# Designing a minibinder against Apyc1

An exposed patch that mixes hydrocarbon side chains, backbone groups and charges poses a chemical problem: a binder must cover the nonpolar surface while compensating any polar groups it shields from water. Here the patch spans helices, strands and loops of the anti-Pycsar protein Apyc1 from Gammaproteobacteria. All structures and outcomes described are computed predictions, and none comes from an experiment.

Target sequence: MNWHLHFLGTGAAHAVELGSSAAVVERDGKPSLLIDCGPDTLDRYIAAYGEPPRALYITHIHMDHVAGMERLFFRLWFDENLRGKTRIYVHAALVPWLQGRVADYPGVLAEGGVNYWEAFRLIPCTRGFWHEGVWFDVFATRHHVQGTSYGLALGGSLVYTGDTRPVPEALALLGAGSEVIAHDCGLIGNPSHSGVDDLEREYAQAFRDRMVLYHYGSEADGRDLAARGYRVAHTGERIALPPPAPPRPGAG

Starting 89-residue binder: DDEEDDEAAVEEAREAARGMSPAEKEEVIRALAKEEGFDEEDQRLFMEYVELYDHLLFDPDSLLIVRALLHIAKQPGGLEYVREYLEEQ

Structure prediction before any mutation:
């Protein structure tokens, strides 16, 4: 089985031309899990796959990662064949916040009140979740307020950080094997995002050698990151992933 | 300011749940449902679902899951969704 990470967008919040950061875990060229759903993500997803996502993971509730959820809701709600069948995996602590960002208002229709979550299959999680026979680990990241942003890991295959300052403790636990490490990185860091100097300060070379950088500010920033010796994700690119390791005992 | 209070409340709930028996968690869950504004009948129904599918009571992070489910349950038709979710776990 061939595994890929397909970047639908690689941009920081204001880098419109790069697309909002979002990616799809693919199995044998077919979409398995969409990570985040920003303003342009749904259009890029449908252009790539011909249909709406059937599963998605939300890293956190900033609008550049969830703004596409209202359009997704309407697409699913008004199609009886799709209603209630798209899985949303999200850390349980984020559900009240996600409710306020995407669910409270769009559920108000001329037809009367609607439970937004009836368009989906919402699956709150904590340490991780099973999806299509594999276990995904969920881990906290450093993005503004603690406990509000969560990355995703597939053992032996992928660590996808989401938005974060460096998290060396998470990589030591979840990224110490063969994983490709998709890491938030702009050219210059700030209080909520990593910059390239932060990666070099906080991470051993063995981790940095397996990184694919995304969430940068421009094509020029991407070239500058590459000039520093990093692999940089490009919008539309499919990155080969090592196949996932068997689920460890006690997963789930 | 309120975001900081929410984070502290989440961590406090997680710490309090560590070491609780299933019966202690049950009592906390009833209190949470009342706090969220459920009437006695809906509190009873929610607890019936949690007790019927009791693996939730043994999860160390169960109170975070319960808070998430209570938010969903407040929506029209949300208790039905919670029942279906718990049946699938």
């Amino acid at each position: 089985m061939n595994w890929h990470l397909h970047f639908l967008g690689t941009g920081a919040a204001h880098a419109v031309e790069l697309g909002s950061s979002a990616a799809v875990v693919e199995r044998d060229g077919k979409p398995s899990l969409l990570i985040d759903c920003g303003p342009d993500t749904l259009d890029r997803y449908i252009a790539a796959y011909g249909e709406p996502p059937r599963a998605l993971y939300i890293t956190h509730i900033h609008m550049d990662h969830v703004a596409g959820m209202e359009r997704l809701f309407f697409r699913l709600w008004f199609d009886e064949n799709l209603r209630g069948k798209t899985r949303i995996y999200v850390h349980a602590a984020l559900v009240p916040w996600l409710q306020g960002r995407v669910a409270d208002y769009p559920g108000v229709l001329a037809e009367g009140g609607v439970n937004y979550w009836e368009a989906f299959r919402l699956i709150p999680c904590t340490r991780g979740f099973w999806h299509e026979g594999v276990w995904f680990d969920v881990f906290a990241t450093r993005h503004h307020v603690q406990g509000t942003s969560y990355g995703l890991a597939l053992g032996g295959s992928l660590v996808y950080t989401g938005d974060t300052r460096p998290v060396p403790e998470a990589l030591a636990l979840l990224g110490a094997g063969s994983e490709v490490i998709a890491h938030d990185c702009g050219l210059i860091g700030n209080p909520s995002h990593s910059g390239v100097d932060d990666l070099e300060r906080e991470y051993a070379q063995a981790f940095r050698d397996r990184m694919v950088l995304y969430h940068y500010g421009s094509e020029a920033d991407g070239r500058d990151l590459a000039a520093r010796g990093y692999r940089v994700a490009h919008t539309g690119e499919r990155i080969a992933l090592p196949p996932p390791a068997p689920p460890r005992p006690g997963a789930g | 300011d309120d975001e900081e209070d929410d984070e502290a409340a989440v961590e406090e709930a997680r710490e309090a749940a560590r070491g609780m028996s299933p019966a202690e968690k049950e009592e906390v869950i009833r209190a949470l449902a009342k706090e969220e504004g459920f009437d006695e009948e809906d509190q009873r129904l929610f607890m019936e679902y949690v007790e019927l599918y009791d693996h939730l009571l043994f999860d160390p992070d169960s109170l975070l899951i319960v808070r998430a489910l209570l938010h969903i349950a407040k929506q029209p038709g949300g208790l039905e969704y919670v029942r279906e979710y718990l049946e699938e776990q």

Each round alters the reference, meaning the best design so far, initially the starting binder. Substituted residues belong to the binder, and the partners they contact belong to the target.

## Helix 5 and the binder's N-terminal end

Round 1 makes I65A in helix 5, where Ile65 lies against Pro124, Cys125 and Thr126. Predicted binding is weaker. Alanine only grazes Ala92, and the binder's Asp61 loses its hydrogen bond to Thr126 and salt bridge to Arg127. New contacts from the binder's Tyr53 and Asp59 apparently cannot replace the lost packing.

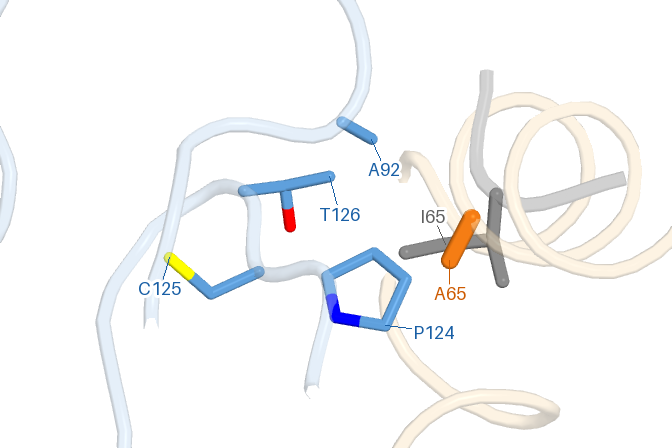
I65A near target Ala92, Pro124, Cys125 and Thr126, with the old side chain gray, the new one orange and the target blue. Each close-up shows one of several predicted models, with close polar atoms joined by dashes; the text follows the consensus of the predictions, so the two can differ.

Round 2 pairs A68M with Q75H. Ala68, in helix 5, sits against Ala92, Val95 and Pro124, while Gln75, in the following loop, meets Gln99 and Asn115. The variant ranks far lower. No reliable complex emerges; methionine may overfill the alanine's space, though histidine could contribute.

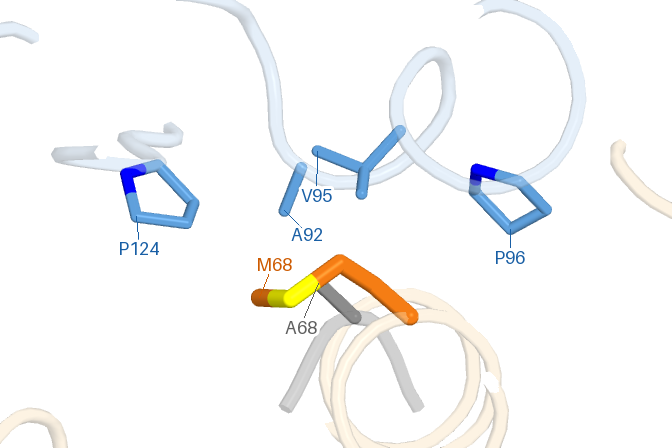
A68M beside target Ala92, Val95, Pro96 and Pro124.

In round 3, E7N replaces a helix 1 glutamate resting on Val145 and Gln146. The substitution is predicted to be tolerated, with essentially no change, and is not kept. Asn7 merely brushes Ala140 and Gln146, suggesting that this outlying contact matters little.

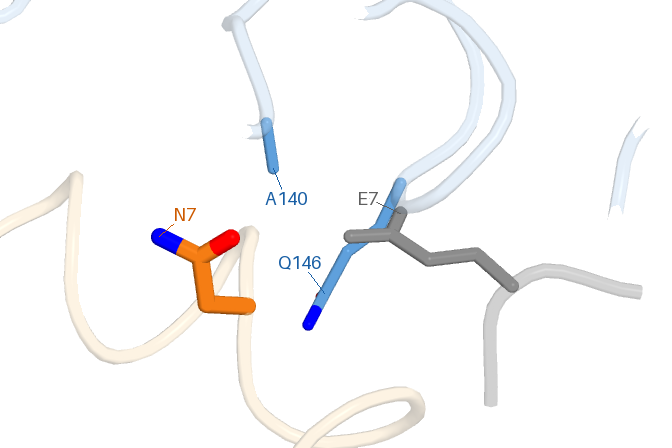
E7N near target Ala140 and Gln146, with the old binder overlaid on the new pose.

Round 4 combines E3L, at a helix 1 residue that skims Val145, with L64R, at a helix 5 residue touching Thr126. Predicted affinity falls sharply. The binder cannot be placed with confidence. Arginine might be repelled by the target's Arg127, but the two effects cannot be separated.

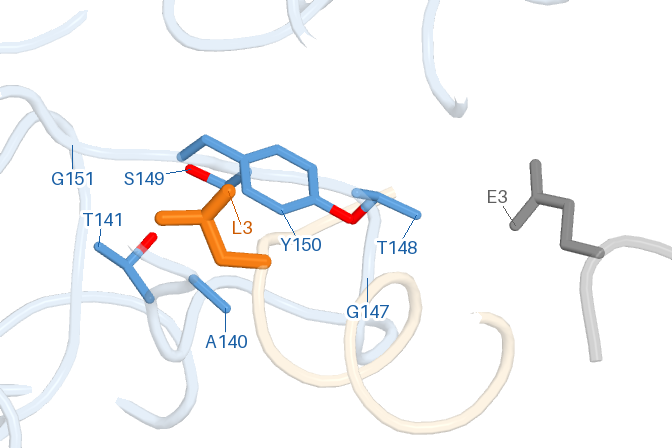
E3L near target Ala140, Thr141 and Gly147 to Gly151, with the variant overlaid on the earlier pose.

Round 5 brings E3D and Q75E, changing the residue that skims Val145 and the one against Gln99 and Asn115. This pair underperforms in silico. Asp3 has no lasting contact. Glu75 hydrogen-bonds to Gln99 and still meets Asn115, but its charge lies near the target's Asp104, a plausible source of repulsion.

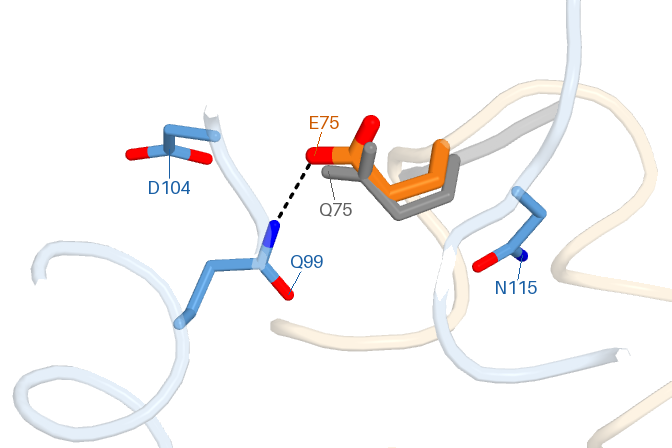
Q75E among target Gln99, Asp104 and Asn115.

## Around target Val95, Trp117 and Thr126

Round 6 joins D61T to A68V. The loop residue Asp61 bonds to Thr126 and Arg127, and Ala68 faces Ala92, Val95 and Pro124. The combination is predicted to be severely damaging. With no dependable pose to inspect, both the lost charge and the added bulk are possible causes.

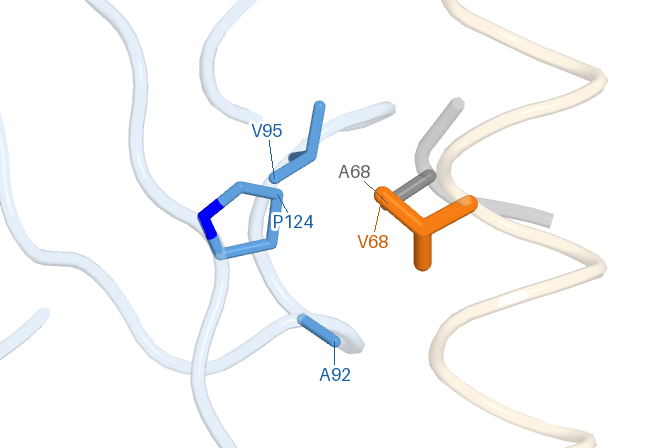
A68V beside target Ala92, Val95 and Pro124.

Round 7 tests E3D, at the marginal Val145 contact, with H71T in helix 5, where histidine leans on Pro96. Predicted binding is much stronger, and this design becomes the reference. Thr71 fits against Val95 and Gln99, the binder's Gln75 hydrogen-bonds to Gln99, and its Tyr81 reaches Trp117, although Asp61 loses its polar bonds. A smaller residue at 71 may let the helix settle more closely. Asp3 again makes no steady contact, so it seems the less likely contributor, but neither substitution is tested alone.

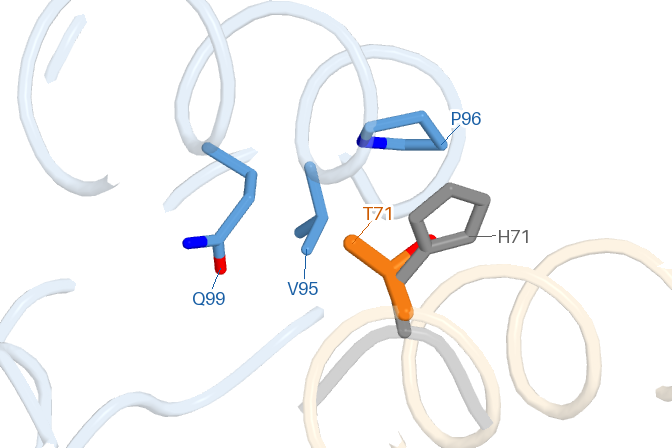
H71T beside target Val95, Pro96 and Gln99.

Round 8 introduces D61L and Y81E. Asp61 now simply touches Thr126. Tyr81, in helix 6, lies on Trp117 and Glu118 and hydrogen-bonds to the backbone of Trp117, Phe120 and Leu122. Predicted affinity falls. Leu61 keeps the Thr126 contact, while Glu81 forms a salt bridge with Arg121 but approaches Glu118. Repulsion and lost packing may outweigh the new ion pair.

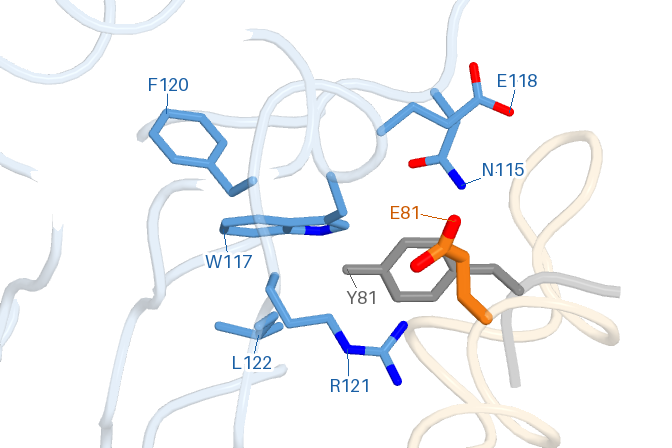
Y81E among target Trp117, Glu118, Arg121 and Leu122.

In round 9, D61P alters the residue against Thr126, and T71D the one against Val95 and Gln99. The design ranks far below the reference. Its placement is uncertain; a carboxylate beside valine would be costly to bury, and proline could distort the loop.

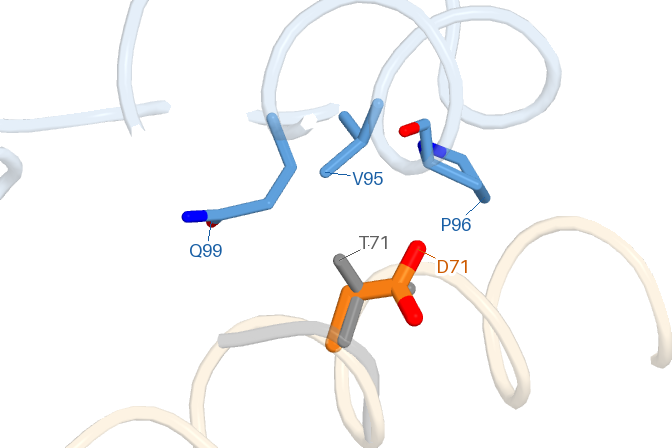
T71D near target Val95, Pro96 and Gln99, with the variant overlaid on the earlier pose.

## Helix 6 and its neighbors

Round 10 makes Y81M alone, replacing the tyrosine that covers Trp117 and Glu118 and bonds to the target backbone. It is predicted to be advantageous and is carried forward. Met81 nestles against Asn115, Trp117 and Glu118, and the binder's Asp61 regains its hydrogen bond to Thr126. A flexible nonpolar chain appears to suit this spot well enough to offset the lost backbone bonds.

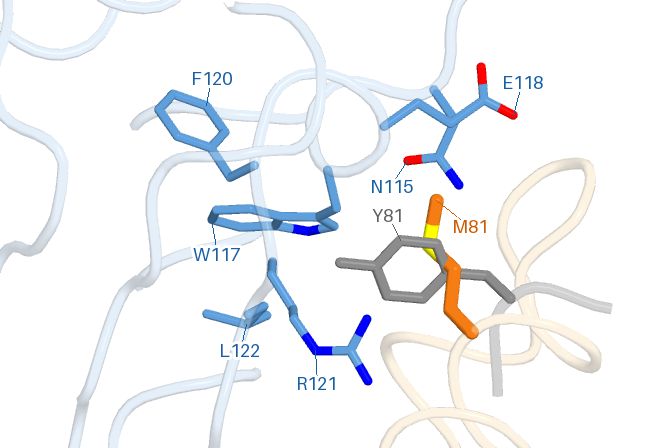
Y81M among target Asn115, Trp117, Glu118 and Leu122.

Round 11 couples L64K with Y85L. Leu64 now just grazes His91, Ala92 and Ala93, whereas Tyr85, in helix 6, rests on Ile123 and Pro124 and hydrogen-bonds to the Pro124 backbone. Predicted binding weakens. The binder shifts, with Leu85 moving onto Arg121 and Lys64 making only faint contact. Losing the tyrosine's hold on the strand is a likely cause, though lysine may share responsibility.

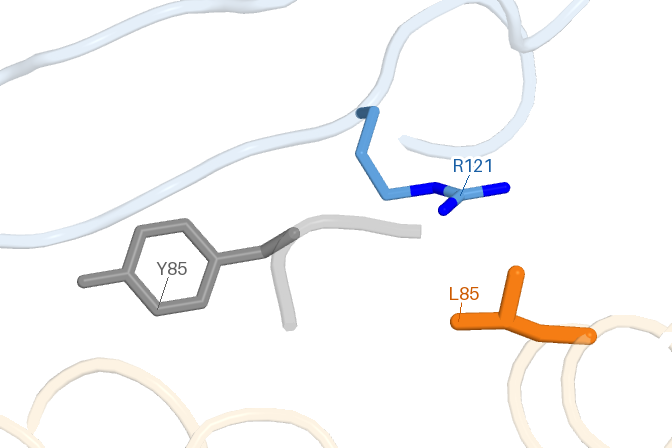
Y85L near target Arg121, with the old binder overlaid on the new pose.

Round 12 isolates A68V, at the alanine facing Ala92, Val95 and Pro124. The variant underperforms by a wide margin in silico. Valine touches the same partners, but the binder's Ile65, Thr71 and Ile72 lose contact with Thr126, Val95 and Pro124, respectively. The added bulk probably props the helix away from the target, consistent with rounds 2 and 6.

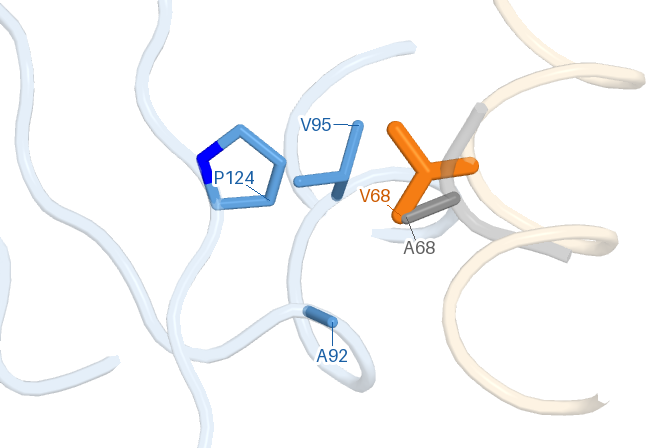
A68V against target Ala92, Val95 and Pro124.

Round 13 applies M81Y and E88K in helix 6. Met81 contacts Asn115, Trp117 and Glu118, and Glu88 forms salt bridges with Arg87 and Arg121. The pair ranks lower. Tyr81 recovers its backbone bonds, but Lys88 scarcely reaches Arg121. Reversing the charge beside arginines is probably unfavorable, yet undoing round 10 could explain the drop by itself.

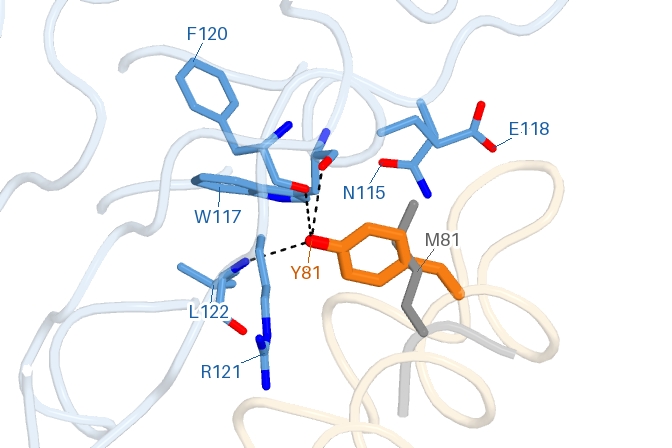
M81Y among target Trp117, Glu118, Phe120 and Leu122.

## The loop at position 61 and helix 5

In round 14, D61N neutralizes the aspartate that touches and hydrogen-bonds to Thr126. Predicted affinity holds about level, and the reference stays. Asn61 keeps the contact without the hydrogen bond, which suggests that neither the bond nor the charge is essential.

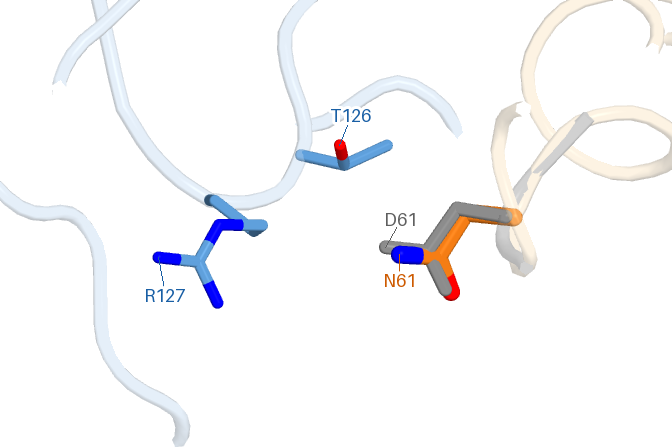
D61N beside target Thr126 and Arg127.

Round 15 tries L64F and T71I. Leu64 lightly touches His91, Ala92 and Ala93, and Thr71 lies against Val95, Pro96 and Gln99. Together they are predicted to be damaging. Phe64 presses on both alanines and Ile71 keeps threonine's partners, but the binder's Gln75 leaves Gln99 and its Asp61 loses the Thr126 hydrogen bond. Either larger side chain may disturb the helix's seating.

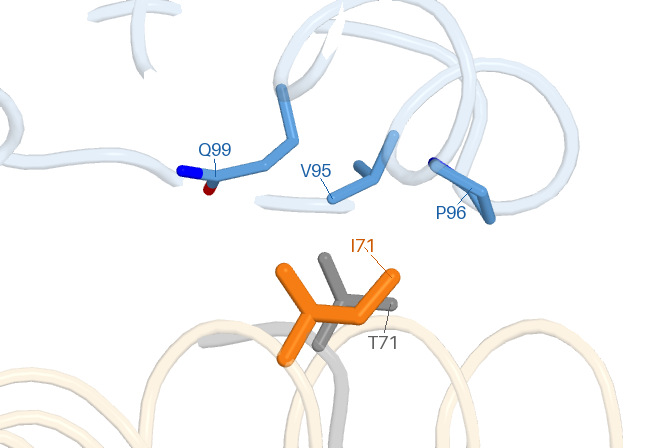
T71I against target Val95, Pro96 and Gln99.

Round 16 combines Y49L, at a helix 3 position without steady target contact, and L64V, at the leucine grazing His91, Ala92 and Ala93. The variant outperforms the reference in silico and replaces it. Val64 sits snugly on Ala92 and Ala93, perhaps because a compact side chain fits there more easily. Leu49 still has no lasting partner, but an effect through the binder's fold cannot be excluded.

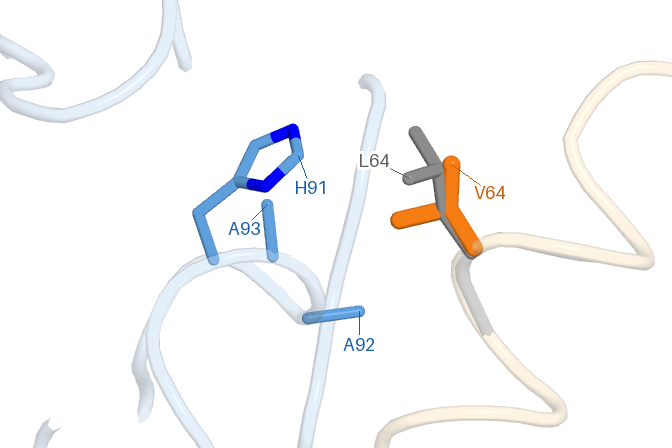
L64V beside target His91, Ala92 and Ala93.

## The interface as a whole

The round 16 design is the best overall, carrying E3D, Y49L, L64V, H71T and Y81M. It ranks far above the starting binder, and its interface is predicted with confidence.

Final sequence: DDDEDDEAAVEEAREAARGMSPAEKEEVIRALAKEEGFDEEDQRLFMELVELYDHLLFDPDSLVIVRALLTIAKQPGGLEMVREYLEEQ

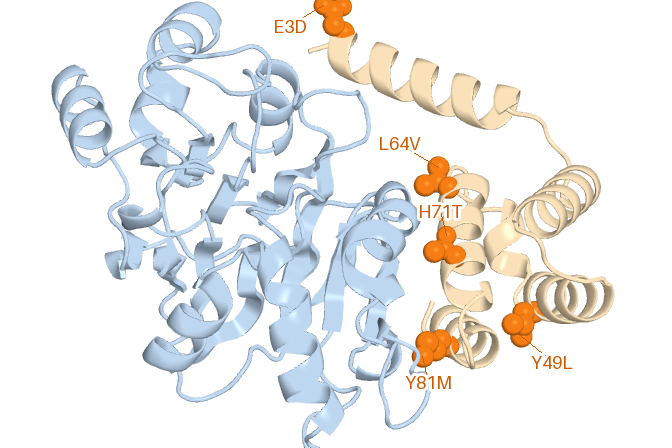
The final complex, with the target pale blue, the binder pale orange and side chains that differ from the start as orange spheres.

The predictions favor a closely seated helix 5 with compact side chains facing the target's Ala92 to Gln99 stretch. The clearest preference is for alanine at binder position 68, where even valine is costly. Isoleucine at 65 outranks alanine, while valine at 64 and threonine at 71 are supported by paired substitutions only.

On helix 6, the predictions favor methionine over tyrosine at 81, against the target's Trp117. Less certainly, they favor tyrosine at 85 for the Pro124 backbone and glutamate at 88 for Arg121, along with neutral glutamine at loop position 75. Positions 7 and 61 accept asparagine. The features to avoid appear to be extra bulk at 68, acidic residues at 71, 75 or 81, and basic ones at 64 or 88, although those charges are only tested alongside other substitutions.